Mutational analysis of a nanobody against a Clostridium MpsC domain protein

The target is the Na+-translocating membrane potential-generating system MpsC domain-containing protein from Clostridium.

Target sequence: MKKYNERIIRIASELMGFSYKLNSNKFDITVESIEDKTVIDFKVYNATITEKKLKEIEDLLSSPRLHEIEEYYWNLSGNDIINTELDLVGMMVDESIVNYDKENHILYIKLIRLF

Starting nanobody, numbered sequentially rather than by an antibody scheme: AVQLQASGGGFVQPGGSLRLSCAASGFTVSDYAMGWFRQAPGKEREFVSAISRLELYPYYADSVKGRFTISRDNSKNTVYLQMNSLRAEDTATYYCARNNGKVFSVNSWGEENVVWGQGTQVTVSS

Predicted starting complex, target first:
């Protein structure tokens, strides 16, 4: 439980870091743990995102989840393997759903982490 | 071999209903995001509906919300599309798709990460 919560806190921290890099002045992070998973809803307001940047976001989130290796890599690697907020997030979650609302300039990312 | 077979298409009058089935072989449907797309003659393939791998809430194109329902039956390894209140503009070849990615954009599936099934024709005509 404590290690699981520490990973969720780390994910939220990385999402905050990412939103600051987008120069957004407003974002929402909502965390809900249901049954055997945690769902994190992340919403960045006033974000202007090109098609190229959106593809980069998706690619970074595509990093495979590191279950047992996650514990090993986090303890051994520090920052040597992971260089971006969303790459780190990708390694800590099992599914990511991305939706960019171009008309309203809102980026939505839903993240699902299984226990 | 990974295969997707869409079926259940046909001819129906406006206001009618059809249920499409997508039988999967070579993989387990619950391990992937699954979706429905359609293509009318002379038009580009467009998104209809999707179910993500881990989130149970489905996604719909605005043009079909309230009329279409996507569902998944894991015991039959099959995805369904229930189409109600059909209109002439729903006439198209409907395709089932599997998204291999752990990440997907709701309205846009890249061809590199998608396995497409054979289509089934839906014709809505008076």

All structures and outcomes are computational predictions, with no laboratory measurement behind them.

1. The starting design is the first template for mutation. In Ser52Lys + Lys102Pro + Phe104Met, the replaced serine contacts target Glu95 and Ile97, while the other two positions pair, backbone to backbone, with the target strand at Ser96 and Val98. Computed binding is far weaker. No reliable pose emerges; proline could disrupt the strand pairing, but the three effects cannot be separated here.

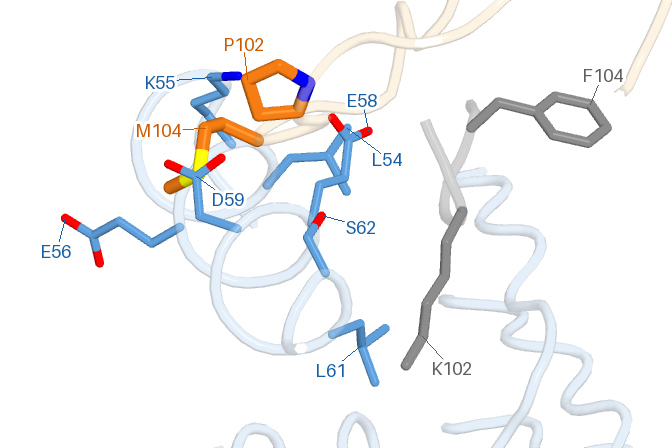
Lys102Pro + Phe104Met laid onto the template's pose near target Glu58, Leu61 and Ser62, with old side chains gray, new ones orange and target residues blue. In every panel, a dashed line is a polar contact in that particular model; a bond that most other predictions lack is treated as absent in the text.

2. Val106Ile alters a CDR3 residue that shares a backbone hydrogen bond with target Val98 and rests against Asn99. The complex is likely about as tight as the template's. Isoleucine keeps both contacts, so its extra carbon appears to add little.

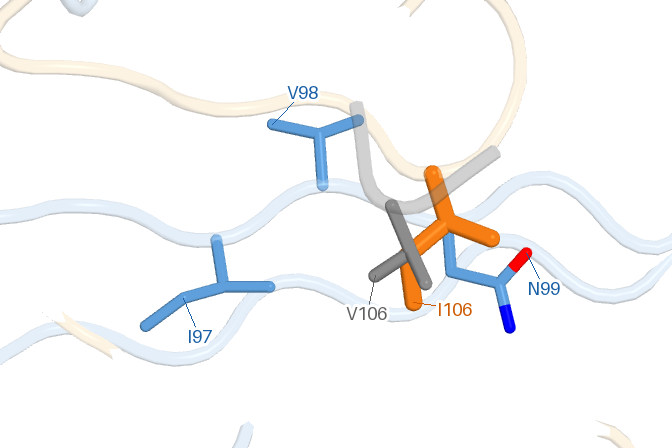
Val106Ile beside target Ile97, Val98 and Asn99.

3. Val103Tyr replaces a CDR3 valine nestled among target Glu58, Leu61, Ser62 and Ser96. Computationally, this mutant binds less favorably than the template. Its placement is uncertain, but an aromatic ring is plausibly too bulky for the site.

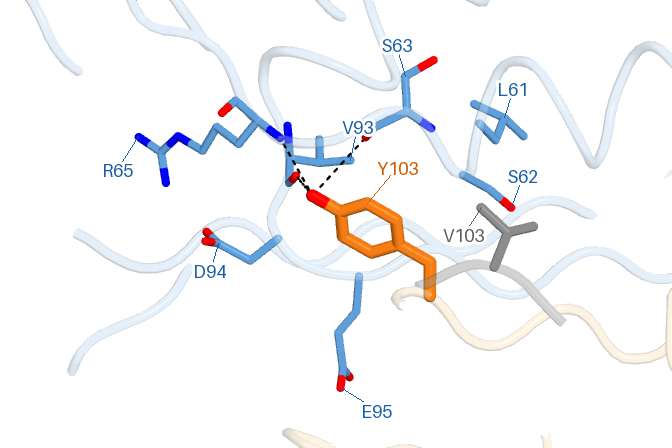
Val103Tyr near target Leu61, Ser62 and Val93.

4. Ser52Lys alone changes the CDR2 serine that hydrogen-bonds to target Glu95 and touches Ile97. It is predicted to make the nanobody a poorer binder. No dependable pose results, and crowding may outweigh any attraction between lysine and the target glutamate.

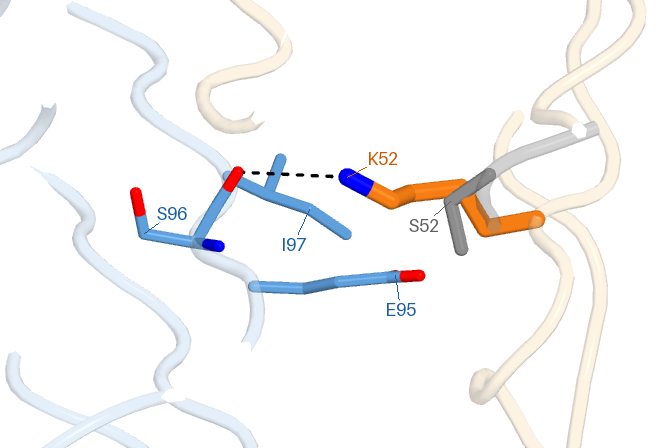
Ser52Lys facing target Glu95, Ser96 and Ile97.

5. Lys102Ser shortens a CDR3 side chain that hydrogen-bonds to the target backbone at Ser63, Gly90 and Val93 and lies against Val93 and Asp94. Computed binding is essentially unaltered. Only the backbone bond to target Ser96 remains, suggesting that the lysine side chain is dispensable.

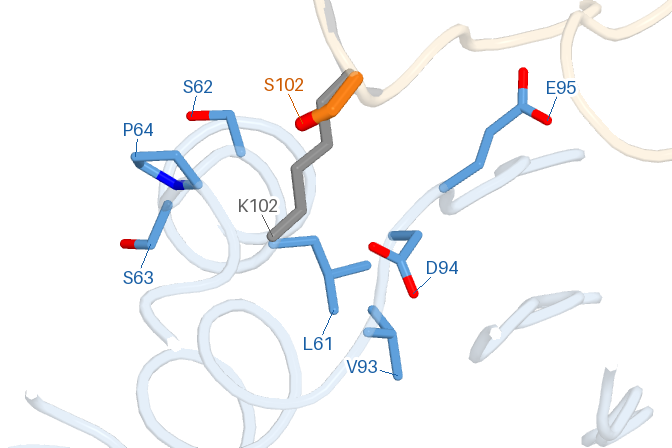
Lys102Ser near target Ser63, Val93 and Asp94.

6. Lys102Gln puts a neutral amide in place of the same lysine, which reaches target Ser63, Gly90 and Val93. The complex is likely no tighter or looser than the template's. Again only the backbone bond to target Ser96 persists here, and binder Leu54 loses its hydrogen bond to target Lys37 without evident cost.

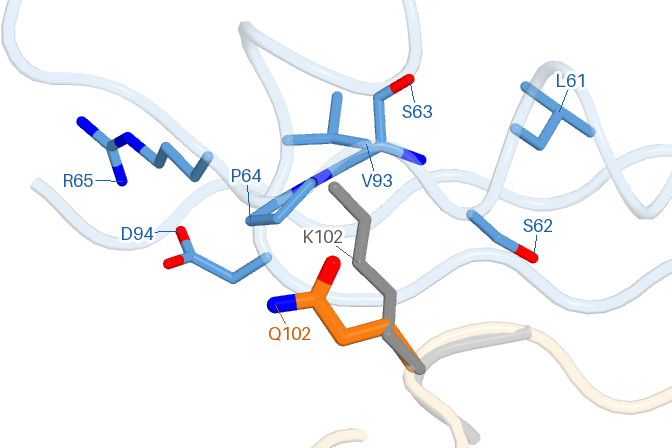
Lys102Gln near target Ser63, Arg65 and Val93.

7. Glu55Asp shortens a CDR2 residue that only grazes target Glu95, Lys110 and Ile112. Computationally, the mutant binds more favorably, and it becomes the template. Aspartate sits against target Lys110 and Ile112 and forms a salt bridge with the lysine, probably because the shorter chain positions its charge better in this background.

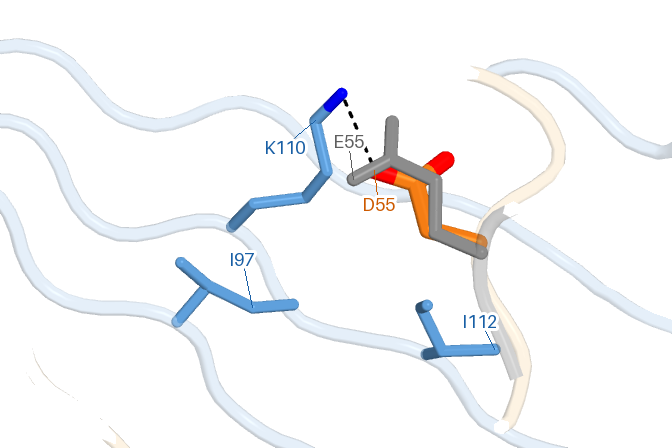
Glu55Asp beside target Ile97, Lys110 and Ile112.

8. Tyr57Val replaces a CDR2 tyrosine with no consistent target contact. The nanobody is predicted to bind about as before, and the mutation is not kept. Valine merely brushes target Lys110, apparently too lightly to matter.

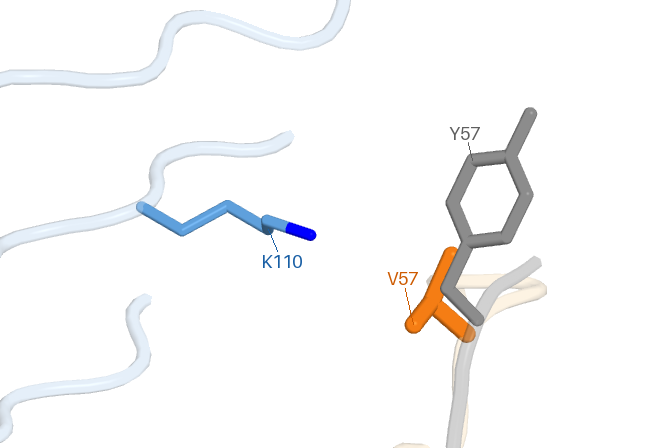
Tyr57Val near target Lys110.

9. Ser52Arg introduces a long, positive side chain where serine meets target Glu95 and Ile97. Computed binding is far weaker than the template's. The mutant cannot be placed reliably, and together with Ser52Lys it suggests that large basic residues do not fit here.

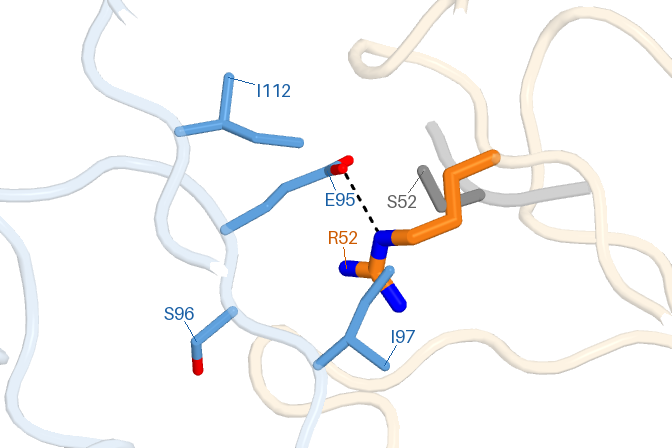
Ser52Arg facing target Glu95, Ile97 and Ile112.

10. Asp55Arg reverses the charge of the residue that pairs with target Lys110 and touches Ile112. The complex is likely much looser than the template's. Its geometry is uncertain, but repulsion from target Lys37 and Lys110 is a reasonable explanation.

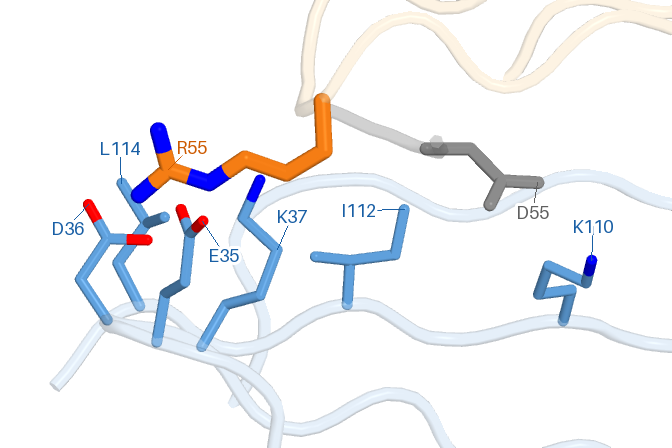
Asp55Arg laid onto the template's pose near target Lys37, Lys110 and Ile112.

11. Gly101Ser adds a side chain at a CDR3 position that makes no lasting contact with the target. Computationally, the mutant compares favorably with the template and replaces it. Serine makes no lasting contact either, and binder Lys102 loses its packing against target Val93. The contacts do not explain the gain, although serine might stiffen the loop.

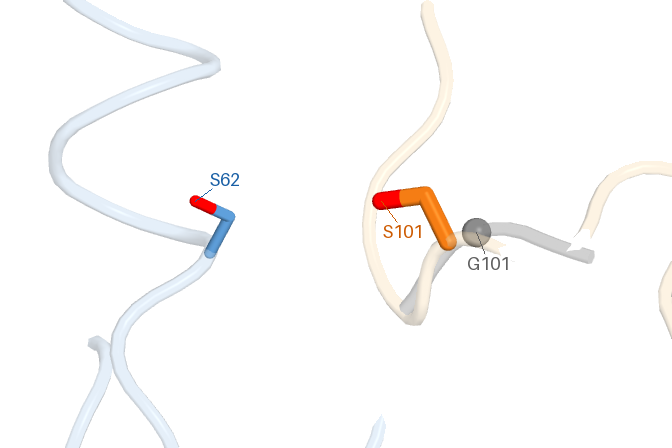
Gly101Ser near target Ser62.

12. Asp55Glu + Asn107Arg + Gly110Thr changes the aspartate paired with target Lys110, a CDR3 asparagine that skims target Asn99 and Tyr100, and a CDR3 glycine without a regular partner. The complex is likely tighter, and all three mutations enter the template. Glu55 forms a salt bridge with target Lys37 and touches Ile112, Arg107 bridges target Glu51 and Glu58 while lying against target Leu54, and Thr110 stays unengaged. Elsewhere, binder Tyr57 and Ser105 gain contacts, while Tyr59, Val103 and Val106 lose some. The new charge pairs may help, but this mutant isolates none of them.

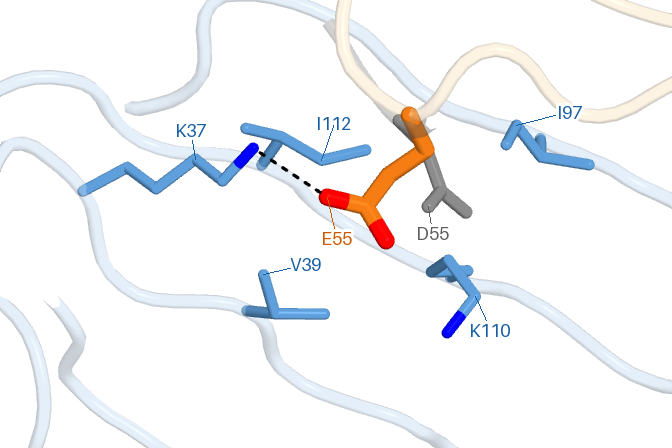
Asp55Glu beside target Lys37, Lys110 and Ile112.

13. Arg107Asn reverts just the arginine that bridges target Glu51 and Glu58. Against the template, it is predicted to leave a poorer binder. Asparagine offers only a hydrogen bond to target Glu58, which suggests that arginine's charge and reach contribute.

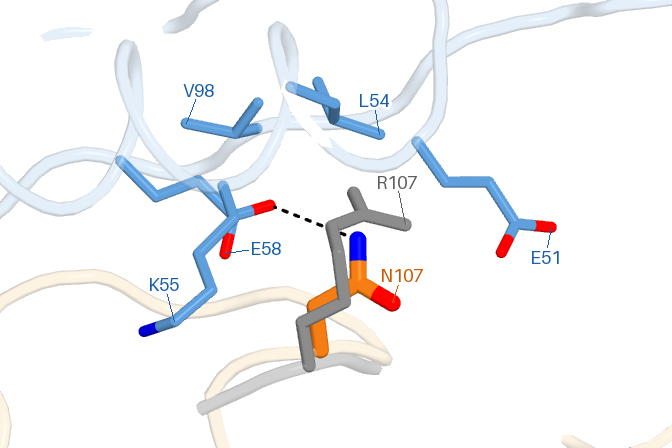
Arg107Asn facing target Glu51, Leu54 and Glu58.

14. Val103Ser puts a small polar residue where valine contacts target Glu58, Leu61 and Ser62. Computed binding is far weaker. Serine keeps these neighbors and hydrogen-bonds to the backbone of target Glu58, but binder Glu55 loses its salt bridge and Arg107 its packing against that glutamate. The new bond probably cannot replace valine's nonpolar bulk.

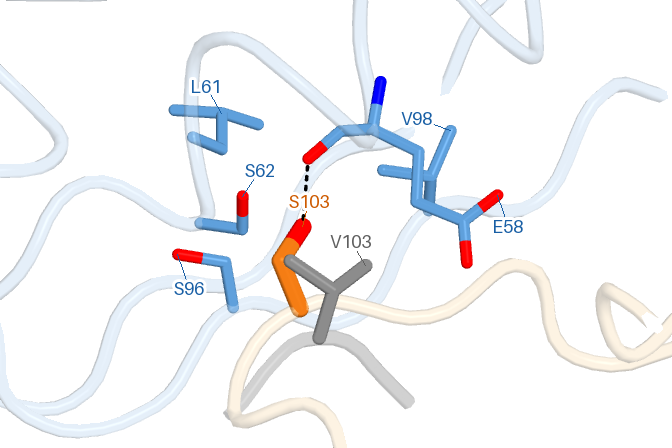
Val103Ser among target Glu58, Leu61 and Ser62.

15. Arg107Tyr exchanges the arginine paired with target Glu51 and Glu58 for a neutral ring. The complex is likely much looser than the template's. Tyrosine lies along target Glu51, Leu54, Lys55 and Glu58 without salt bridges, implying that covering this helix is no substitute for matching its charge.

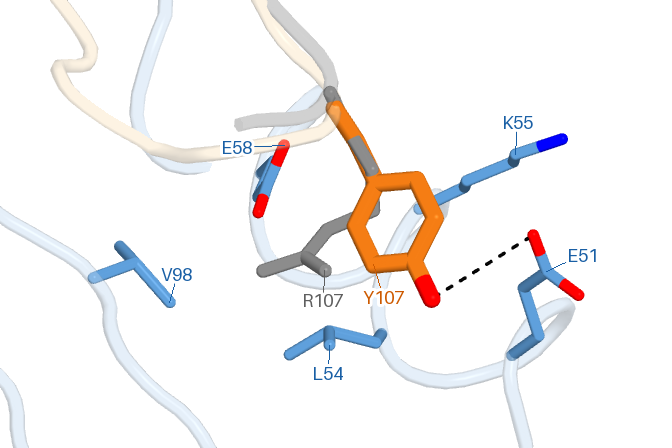
Arg107Tyr facing target Glu51, Leu54, Lys55 and Glu58.

16. Tyr57Val recurs in a template whose tyrosine now touches target Ile97. Computationally, this mutant binds more favorably, and it is carried forward. Valine touches the same isoleucine, so the contacts alone do not explain the gain. Since the mutation is neutral in mutant 8, a compact side chain may help only once this position meets the target.

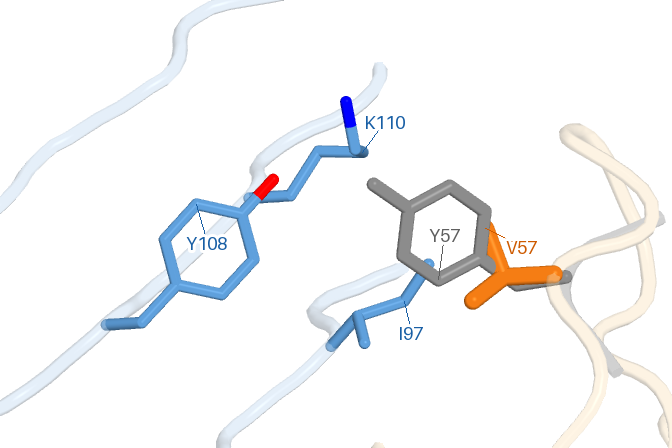
Tyr57Val near target Ile97, Tyr108 and Lys110.

17. Val103Ser + Phe104Leu + Arg107Tyr alters the valine against target Leu61, the phenylalanine on target Ile97 and the arginine bridging target Glu51 and Glu58. The combination is predicted to leave a far poorer binder, with no trustworthy pose. The first and last mutations are each harmful alone, so the effect of Phe104Leu remains unknown.

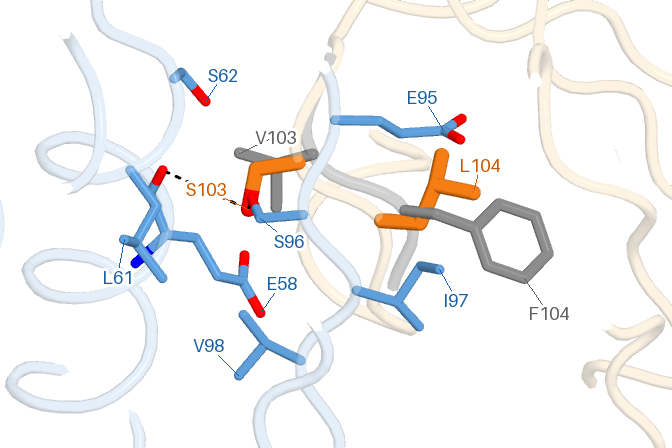
Val103Ser + Phe104Leu near target Glu58, Leu61 and Ile97.

18. Arg107Tyr, now in the Val57 template, again replaces the partner of target Glu51 and Glu58. Computed binding is weaker. Tyrosine covers the same helical patch as in mutant 15, and the missing salt bridges remain the likely cause.

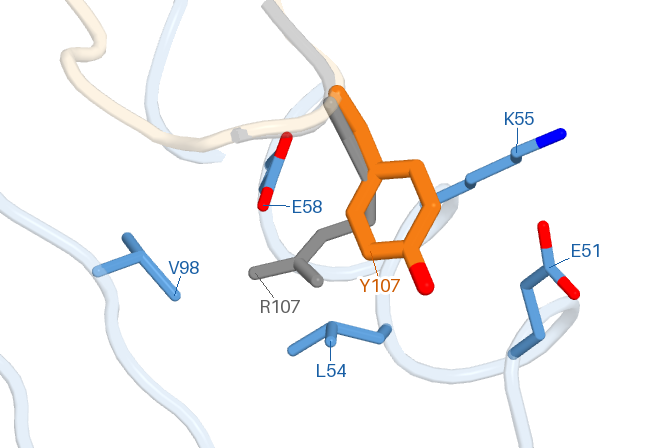
Arg107Tyr beside target Glu51, Leu54, Lys55 and Glu58.

The best design overall is mutant 16, which differs from the start by Tyr57Val + Gly101Ser + Asn107Arg + Gly110Thr, position 55 having returned to glutamate. Its interface is modelled with confidence, and it is predicted to bind far better than the starting nanobody.

Final sequence: AVQLQASGGGFVQPGGSLRLSCAASGFTVSDYAMGWFRQAPGKEREFVSAISRLELVPYYADSVKGRFTISRDNSKNTVYLQMNSLRAEDTATYYCARNNSKVFSVRSWTEENVVWGQGTQVTVSS

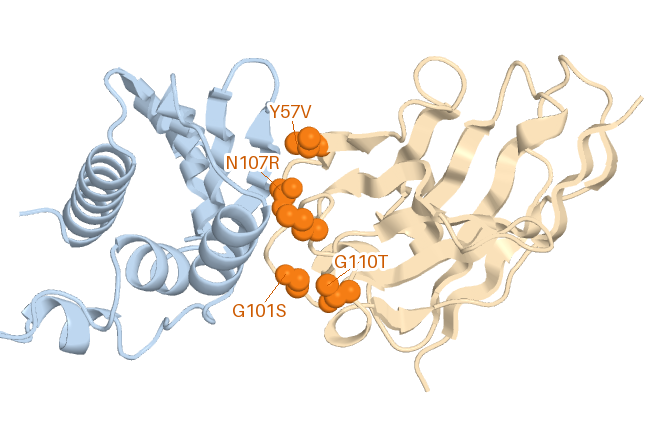
The final complex, with the target pale blue, the binder pale orange and side chains that differ from the start as orange spheres.

The predictions favor a binder whose CDR3 backbone, at positions 102 and 104, pairs with the target strand at Ser96 and Val98, while its side chains engage the neighboring helix. Binder position 103 prefers a modest hydrophobic residue, valine, against target Leu61, and position 107 prefers arginine opposite target Glu51 and Glu58.

In CDR2, binder Leu54 rests against target Ile112 and Leu114, although no mutant tests it. The predictions favor a small residue at binder position 52, an acidic one at 55 near target Lys37 and Lys110, and, in the final background, valine at 57 against target Ile97. Serine at binder position 101 appears to help indirectly, whereas the contribution of Thr110 is unresolved. In the starting background, position 102 tolerates serine or glutamine and 106 tolerates isoleucine. The choices predicted to weaken binding, and so best avoided, are long basic residues at 52, arginine at 55, tyrosine or serine at 103, and neutral replacements for Arg107.